The target is glutathione peroxidase from the Komodo dragon, Varanus komodoensis, possibly a single domain of it: MMRVVQKEDDFYSFKVVNIRGKLVSLDKYRGSVSLVVNVASECGYTDSHYKALQKLQRELGPYHFNVLAFPCNQFDQQEPNTNKEIETFARKTYQVTFPMFSKVAVKGTGAHPAFKYLTGENTVGTSAIQLRCN

The starting design is a nanobody, numbered sequentially rather than by an antibody scheme: QVQLVESGGGLVQAGGSLRLSCAASGFTSSIYYAYWYRQAPGKEREWVAAINMRVPYTRYADSVKGRFTISRDNAKNTVYLQMNSLKPEDTAVYYCNVKAQDRYGRTLRYWGQGTQVTVSA

Backbone model:
């Protein structure tokens, strides 16, 4: 039996679930600059971060730039909401237009593999920058 | 001295109403989120309601939606819980909890002492 081994080279090599539950490939953002953020709805920085991120998306989006927002509850449990509640809050309160993904673990044994590439020292050729709430 | 003081608890008949208050004093940090929790005898403390202190956003536990309303008065540094259509199962000690952020960005959590709410049949 021939075994197909998929080589996971960088952040964009992964598939993730978007905030509405659909599996999507990150490869479509390759070649653009990505600001990868871990957002939280009940963080002391929530208001300032969502406002700044939406401003960046509006101003830089025409220039091959995307905010990629991954809710995460691993930073002092500041994202207790469901994916539906998170999307509703972000869209209604801050008129968010950037892509949002399903809540994800980013550290520890349950961390999504894609995030292991964002914590490494080797950033040569990468177009993704990670920002966390705290 | 930083303090959270709950008030407004008491005994009320089923179908009645109570309004709880949580007054914050002595804070040098910025309160950005407030919560009500409750703990019935023999049960785990459970979340009831949350309010964002900076934007108009609230959340409620399913068991209290439509009956309870959380609100705030930022000028008085006070959070309220209006409890209508009370049921015996709402009987608990109600706790105020706030998150504050100091000038260094650290999250600080504070709890009040609690106020007893008893709903008789």
């Amino acid at each position: 039996m021939m075994r197909v081994v998929q080589k996971e080279d960088d952040f964009y090599s992964f598939k993730v679930v978007n905030i509405r539950g659909k599996l999507v490939s990150l490869d479509k953002y390759r070649g653009s600059v990505s600001l990868v953020v871990n957002v939280a709805s009940e963080c002391g920085y929530t208001d300032s971060h969502y406002k700044a991120l939406q401003k960046l998306q509006r101003e830089l989006g025409p220039y091959h730039f995307n905010v990629l927002a991954f809710p995460c509850n691993q930073f002092d449990q500041q994202e207790p909401n469901t994916n539906k509640e998170i999307e509703t809050f972000a869209r209604k309160t801050y008129q968010v237009t950037f892509p949002m993904f399903s809540k994800v673990a980013v550290k520890g044994t349950g961390a999504h593999p894609a995030f292991k590439y964002l914590t490494g020292e080797n950033t040569v050729g990468t177009s993704a920058i990670q920002l966390r709430c705290n | 001295q930083v303090q959270l003081v709950e008030s407004g608890g008491g005994l009320v008949q089923a179908g009645g109403s109570l309004r709880l208050s949580c007054a914050a004093s002595g804070f040098t940090s910025s309160i950005y989120y407030a919560y009500w929790y409750r703990q019935a005898p023999g049960k785990e403390r459970e979340w009831v309601a949350a309010i964002n202190m900076r934007v108009p956003y609230t959340r409620y536990a399913d068991s209290v939606k439509g009956r309870f309303t959380i609100s705030r008065d930022n000028a008085k540094n006070t959070v309220y819980l209006q409890m209508n259509s009370l049921k015996p199962e709402d009987t608990a000690v109600y706790y105020c909890n706030v998150k504050a952020q100091d000038r260094y960005g650290r999250t600080l959590r504070y709890w009040g002492q609690g106020t007893q709410v008893t709903v008789s049949a």

Every structure and outcome here is computed; none has been measured.

The nanobody sits over the target loop containing Glu42, Cys43 and Gly44. Binder Tyr33, Tyr35, Arg59 and Lys99 surround Glu42, while Tyr32, Arg54 and Gln101 meet Gly44. On one flank, binder Val55 and Tyr57 rest on the target's helical Thr93 and Phe89. On the other, binder Arg109 forms a salt bridge with target Asp76. Each mutant is built on the best design so far, the baseline, and compared with it.

What does Y33A do in CDR1? Result: it is predicted to be very harmful. Binder Tyr33 lies against target Glu42, and with alanine the complex has no reliable placement. A methyl group is probably too small to cover the glutamate.

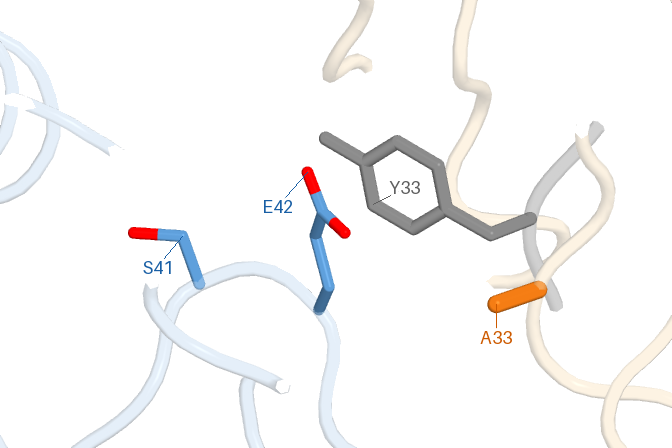
Y33A near target Ser41 and Glu42, with the old side chain gray, the new one orange and target residues blue. The close-ups each come from a single predicted structure, whose polar contacts are dashed; only those that persist from model to model count as bonds in the text.

What about Y33M at the same position? Result: it ranks far higher and becomes the baseline. Methionine keeps the contact with target Glu42, plausibly supplying the bulk alanine lacks with more flexibility than a ring. Binder Asn52 gains a hydrogen bond to the target's Ser41 backbone and Pro56 reaches target Thr93, though Arg59 and Lys99 each lose a hydrogen bond.

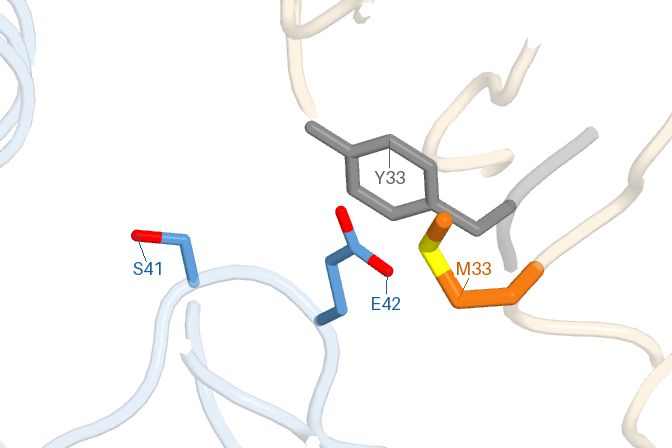
Y33M beside target Ser41 and Glu42.

How do Y32N and Y35F fare together in CDR1? Result: the pair comes out ahead in the prediction, and both are kept. Binder Asn32 gives up tyrosine's contact with target Cys43 but hydrogen-bonds to the Gly44 backbone. Phe35, lacking a hydroxyl, loses the bond to target Glu42 and only grazes it. Neither change can be credited alone.

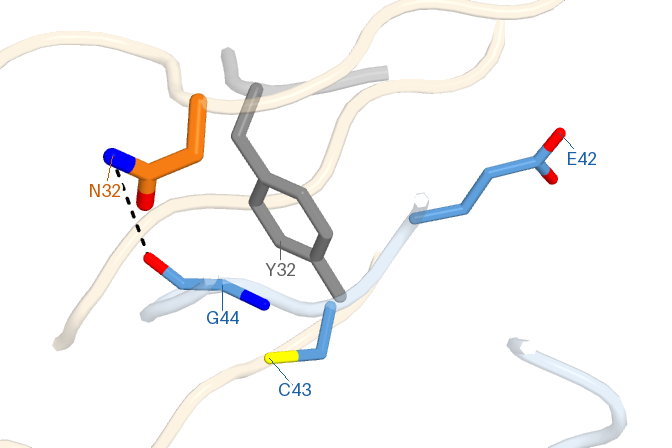
Y32N near target Glu42, Cys43 and Gly44.

Suppose we combine N32F with Q101Y in CDR3? Result: this mutant is inferior by the score. Binder Phe32 trades a hydrogen bond for contact with both Cys43 and Gly44 of the target. Tyr101 preserves glutamine's bond to the Gly44 backbone and its contact with Tyr45, and also reaches target Asn134. Binder Val55 loses target Thr93, but the contacts offer no clear explanation.

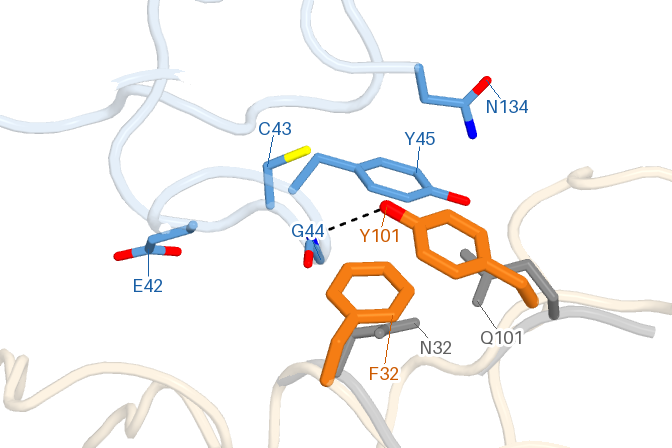
Q101Y and N32F near target Gly44, Tyr45 and Asn134, with the old binder laid onto the new pose.

And if Q101Y is paired with T107K, also in CDR3? Result: the mutant falls far behind in the prediction, with no dependable pose. In the baseline, binder Thr107 touches target Gly44 and hydrogen-bonds to the Asn134 backbone. Since the previous mutant docked with Tyr101, suspicion falls on the long, charged lysine.

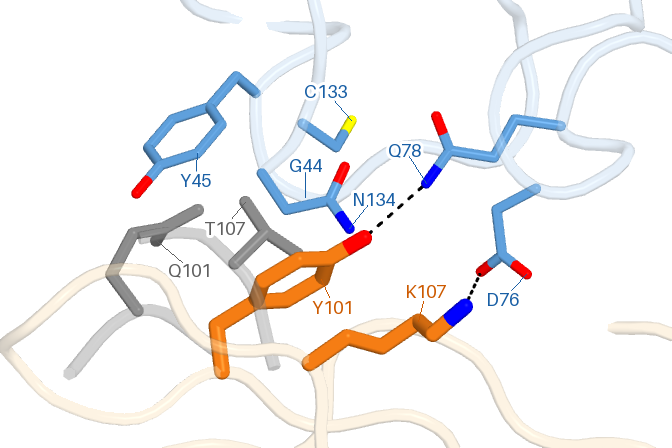
Q101Y and T107K near target Gly44, Tyr45 and Asn134.

What happens when T107K accompanies V55A in CDR2? Result: the combination ranks far lower, and again the binder's position is uncertain. Alanine shortens a side chain that rests on target Phe89 and Thr93. Lysine at binder position 107 is common to both unsettled mutants, suggesting a poor fit, although it is never tested alone.

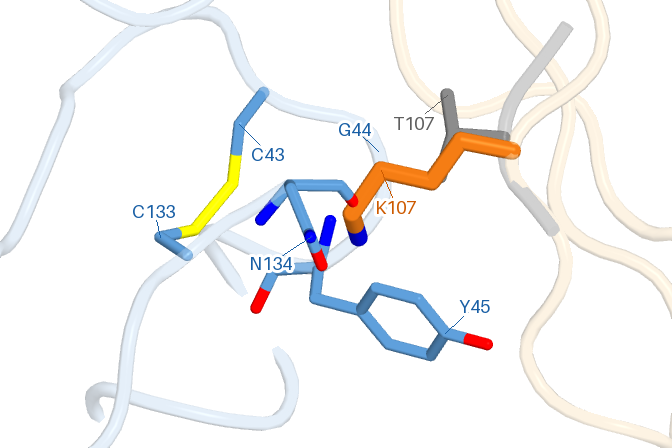
T107K near target Gly44 and Asn134, with the mutant laid onto the earlier pose.

Where do S29D and F35Y in CDR1 take us? Result: together they are predicted to be harmful. Binder position 29 has no lasting target contact either way. Tyr35 restores the hydrogen bond to target Glu42, while binder Thr107 loses its bond to target Asn134. Recovering one hydrogen bond need not improve the whole interface.

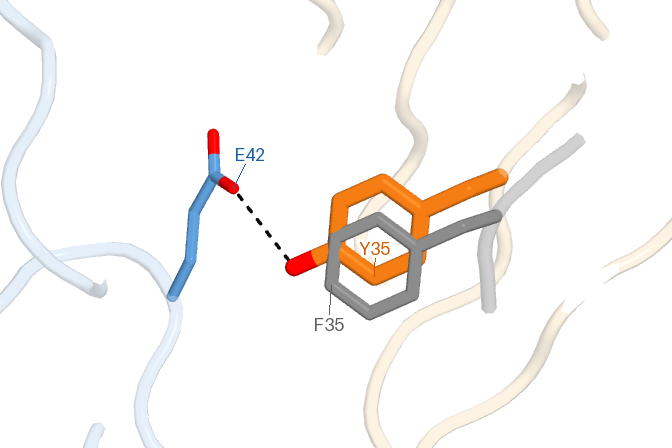
F35Y beside target Glu42.

What if N32F and V55A are made together? Result: this mutant is superior by the score and takes over as the baseline. Binder Phe32 covers target Cys43 and Gly44, and the pose shifts, with Ala55 leaving Phe89 and Thr93 for the target's Thr46 and Asp47. Binder Asn52 now hydrogen-bonds to the backbone of Ser41 and Cys43, and Arg54 to that of Gly44. The smaller alanine may allow this seating. Both changes appeared in losing mutants, so their partners evidently matter.

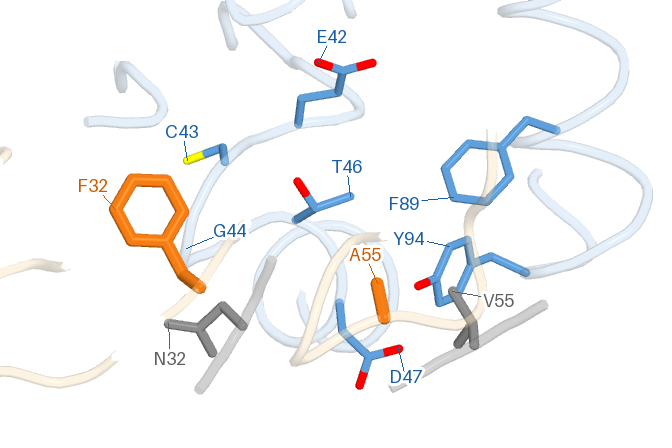
V55A and N32F near target Cys43, Gly44, Thr46 and Asp47.

How does F35Y behave alongside N52R in CDR2? Result: the mutant ranks lower. Binder Tyr35 again bonds to target Glu42, and Arg52 retains asparagine's two backbone bonds while touching target Thr46. However, binder Arg54 loses Gly44 and Ala55 loses Thr46. Arginine may crowd its neighbours, though the hydroxyl could also contribute.

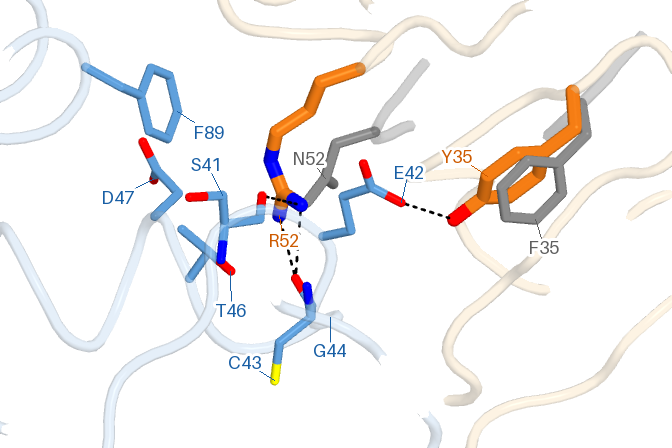
N52R and F35Y near target Ser41, Glu42, Cys43 and Thr46.

What follows from N52Y with Y57D, both in CDR2? Result: they come out far behind in the prediction. Binder Tyr52 keeps the bond to target Ser41 but not Cys43. Tyr57 had touched Ser41, Glu42 and Phe89 and hydrogen-bonded to Glu42 and Asn81; in a shifted pose, Asp57 meets only target Phe89 and Thr93. A short acid seems a poor substitute for a ring beside a glutamate.

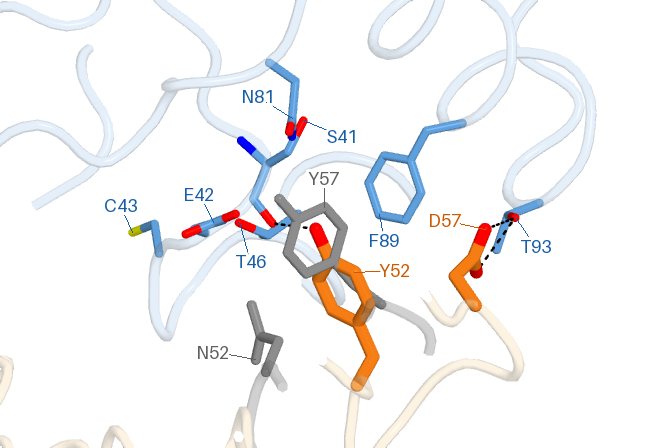
Y57D and N52Y near target Ser41, Glu42, Asn81 and Phe89.

What does P56D do on its own in CDR2? Result: it is predicted to be severely harmful, leaving no trustworthy pose. Binder Pro56 rests against target Thr93. Aspartate may loosen a turn that proline stiffens, and it brings negative charge toward a surface that includes target Asp47.

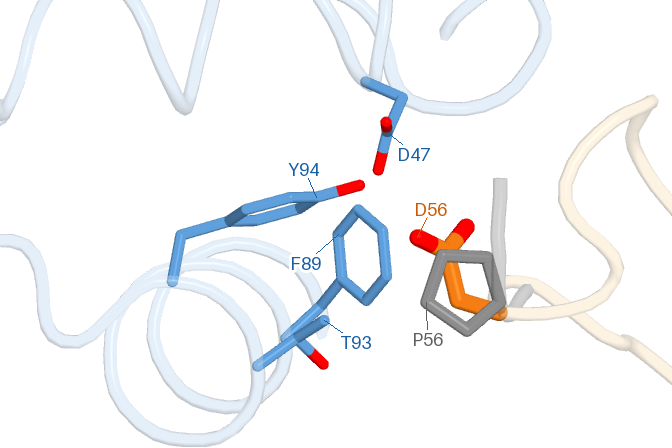
P56D near target Asp47, Phe89 and Thr93, with the mutant laid onto the earlier pose.

How about A50G, at the start of CDR2? Result: the change is predicted to be harmless but brings no clear gain, so the baseline stays. Binder Ala50 only brushes target Glu42, and glycine makes no persistent contact. That methyl group apparently contributes little.

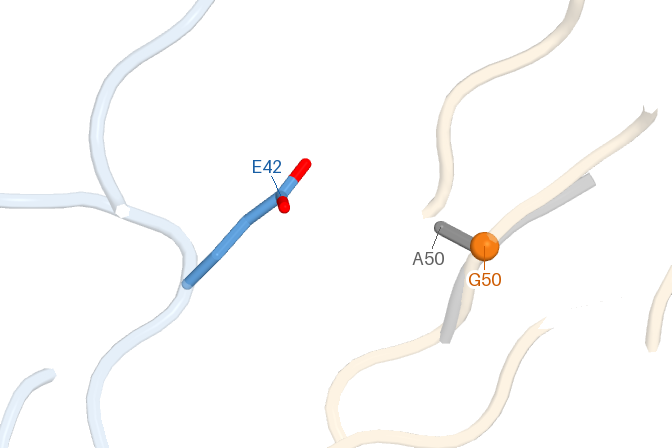
A50G beside target Glu42.

What do R54K and Y57F do in CDR2? Result: the pair is markedly inferior by the score. Binder Lys54 still touches target Gly44 but loses arginine's backbone bond. Phe57 preserves the ring's packing but cannot hydrogen-bond to target Glu42 or Asn81. With packing largely intact, these polar links probably matter, though their shares cannot be separated.

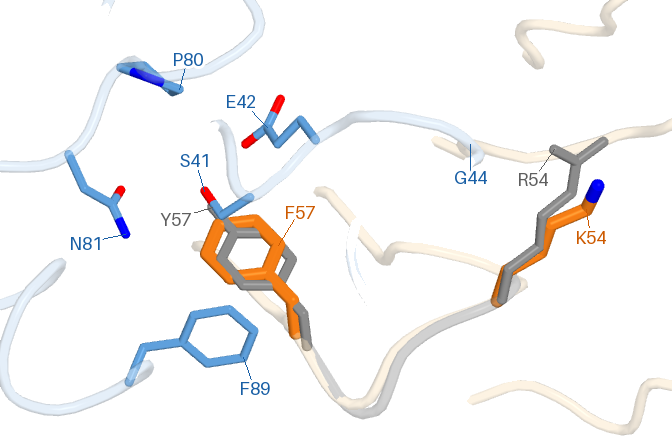
Y57F and R54K near target Glu42, Gly44, Asn81 and Phe89.

Suppose Y57Q is joined by R109N in CDR3? Result: the mutant ranks much lower. Binder Gln57 retains only target Phe89, and the shorter, neutral Asn109 loses the salt bridge to target Asp76. The pose shifts, and binder Asn52 releases Cys43. Weakening both flanks likely unseats the binder.

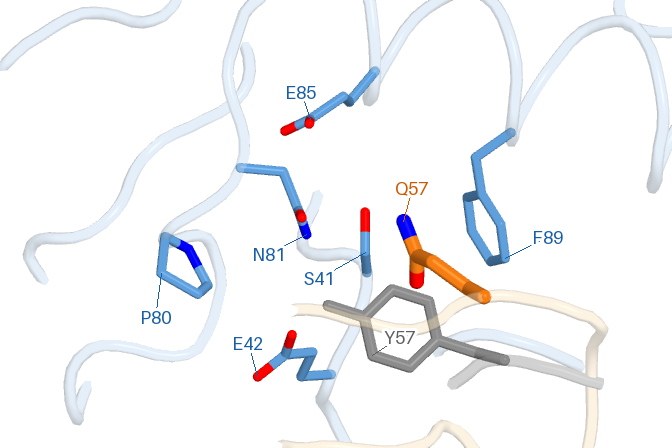
Y57Q near target Glu42, Asn81 and Phe89.

How do N52T in CDR2 and K99R in CDR3 fare? Result: they land far behind in the prediction, without a credible pose. In the baseline, binder Asn52 bonds to the target backbone and Lys99 forms a salt bridge with target Asp76. Threonine may be too short, or arginine's broader tip may fit poorly; either could be responsible.

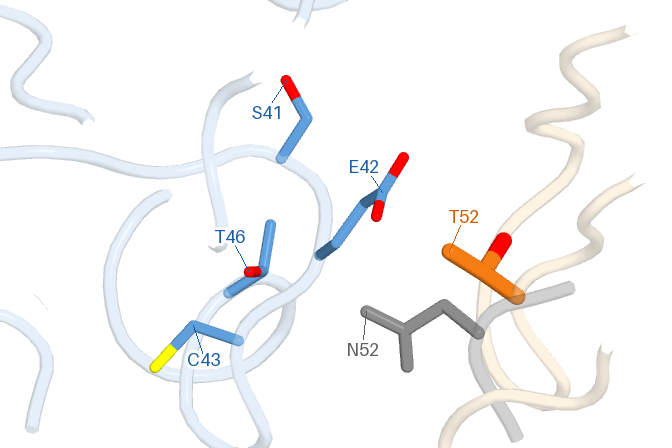
N52T near target Ser41, Glu42 and Cys43.

The best design overall carries Y32F, Y33M, Y35F and V55A. It ranks far higher than the start and has a confidently predicted interface: QVQLVESGGGLVQAGGSLRLSCAASGFTSSIFMAFWYRQAPGKEREWVAAINMRAPYTRYADSVKGRFTISRDNAKNTVYLQMNSLKPEDTAVYYCNVKAQDRYGRTLRYWGQGTQVTVSA

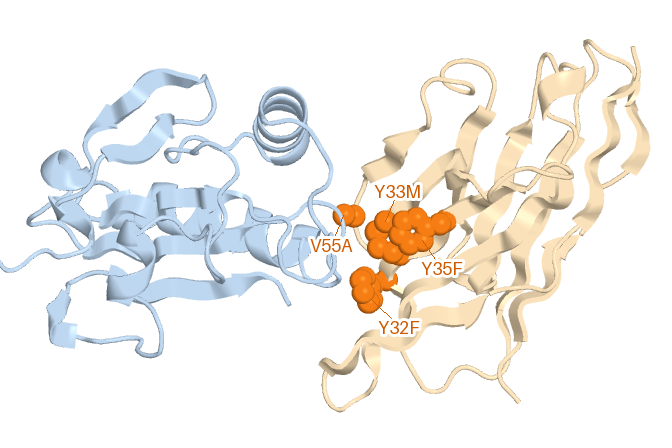
The final complex, with the target pale blue, the binder pale orange and side chains that differ from the start as orange spheres.

So what does this target want? The predictions favor a binder that covers its Ser41 to Gly44 loop with nonpolar side chains, Met33 on Glu42 and Phe32 on Cys43 and Gly44, while Asn52 and Arg54 hydrogen-bond to the loop's backbone. Against the target helices, they favor a small Ala55, at least alongside Phe32, and proline at 56. Binder Tyr57 supplies both a ring for Phe89 and a hydroxyl for Glu42 and Asn81. The target's acids are met by positive charges, with binder Arg59 at Glu42, and Lys99 and Arg109 at Asp76.

The clearest changes to avoid are alanine at binder position 33 and aspartate at 56. Lysine at 107, tyrosine at 101, restoring Tyr35 and replacing Asn52 or Tyr57 also look unfavorable, although that evidence comes only from paired changes.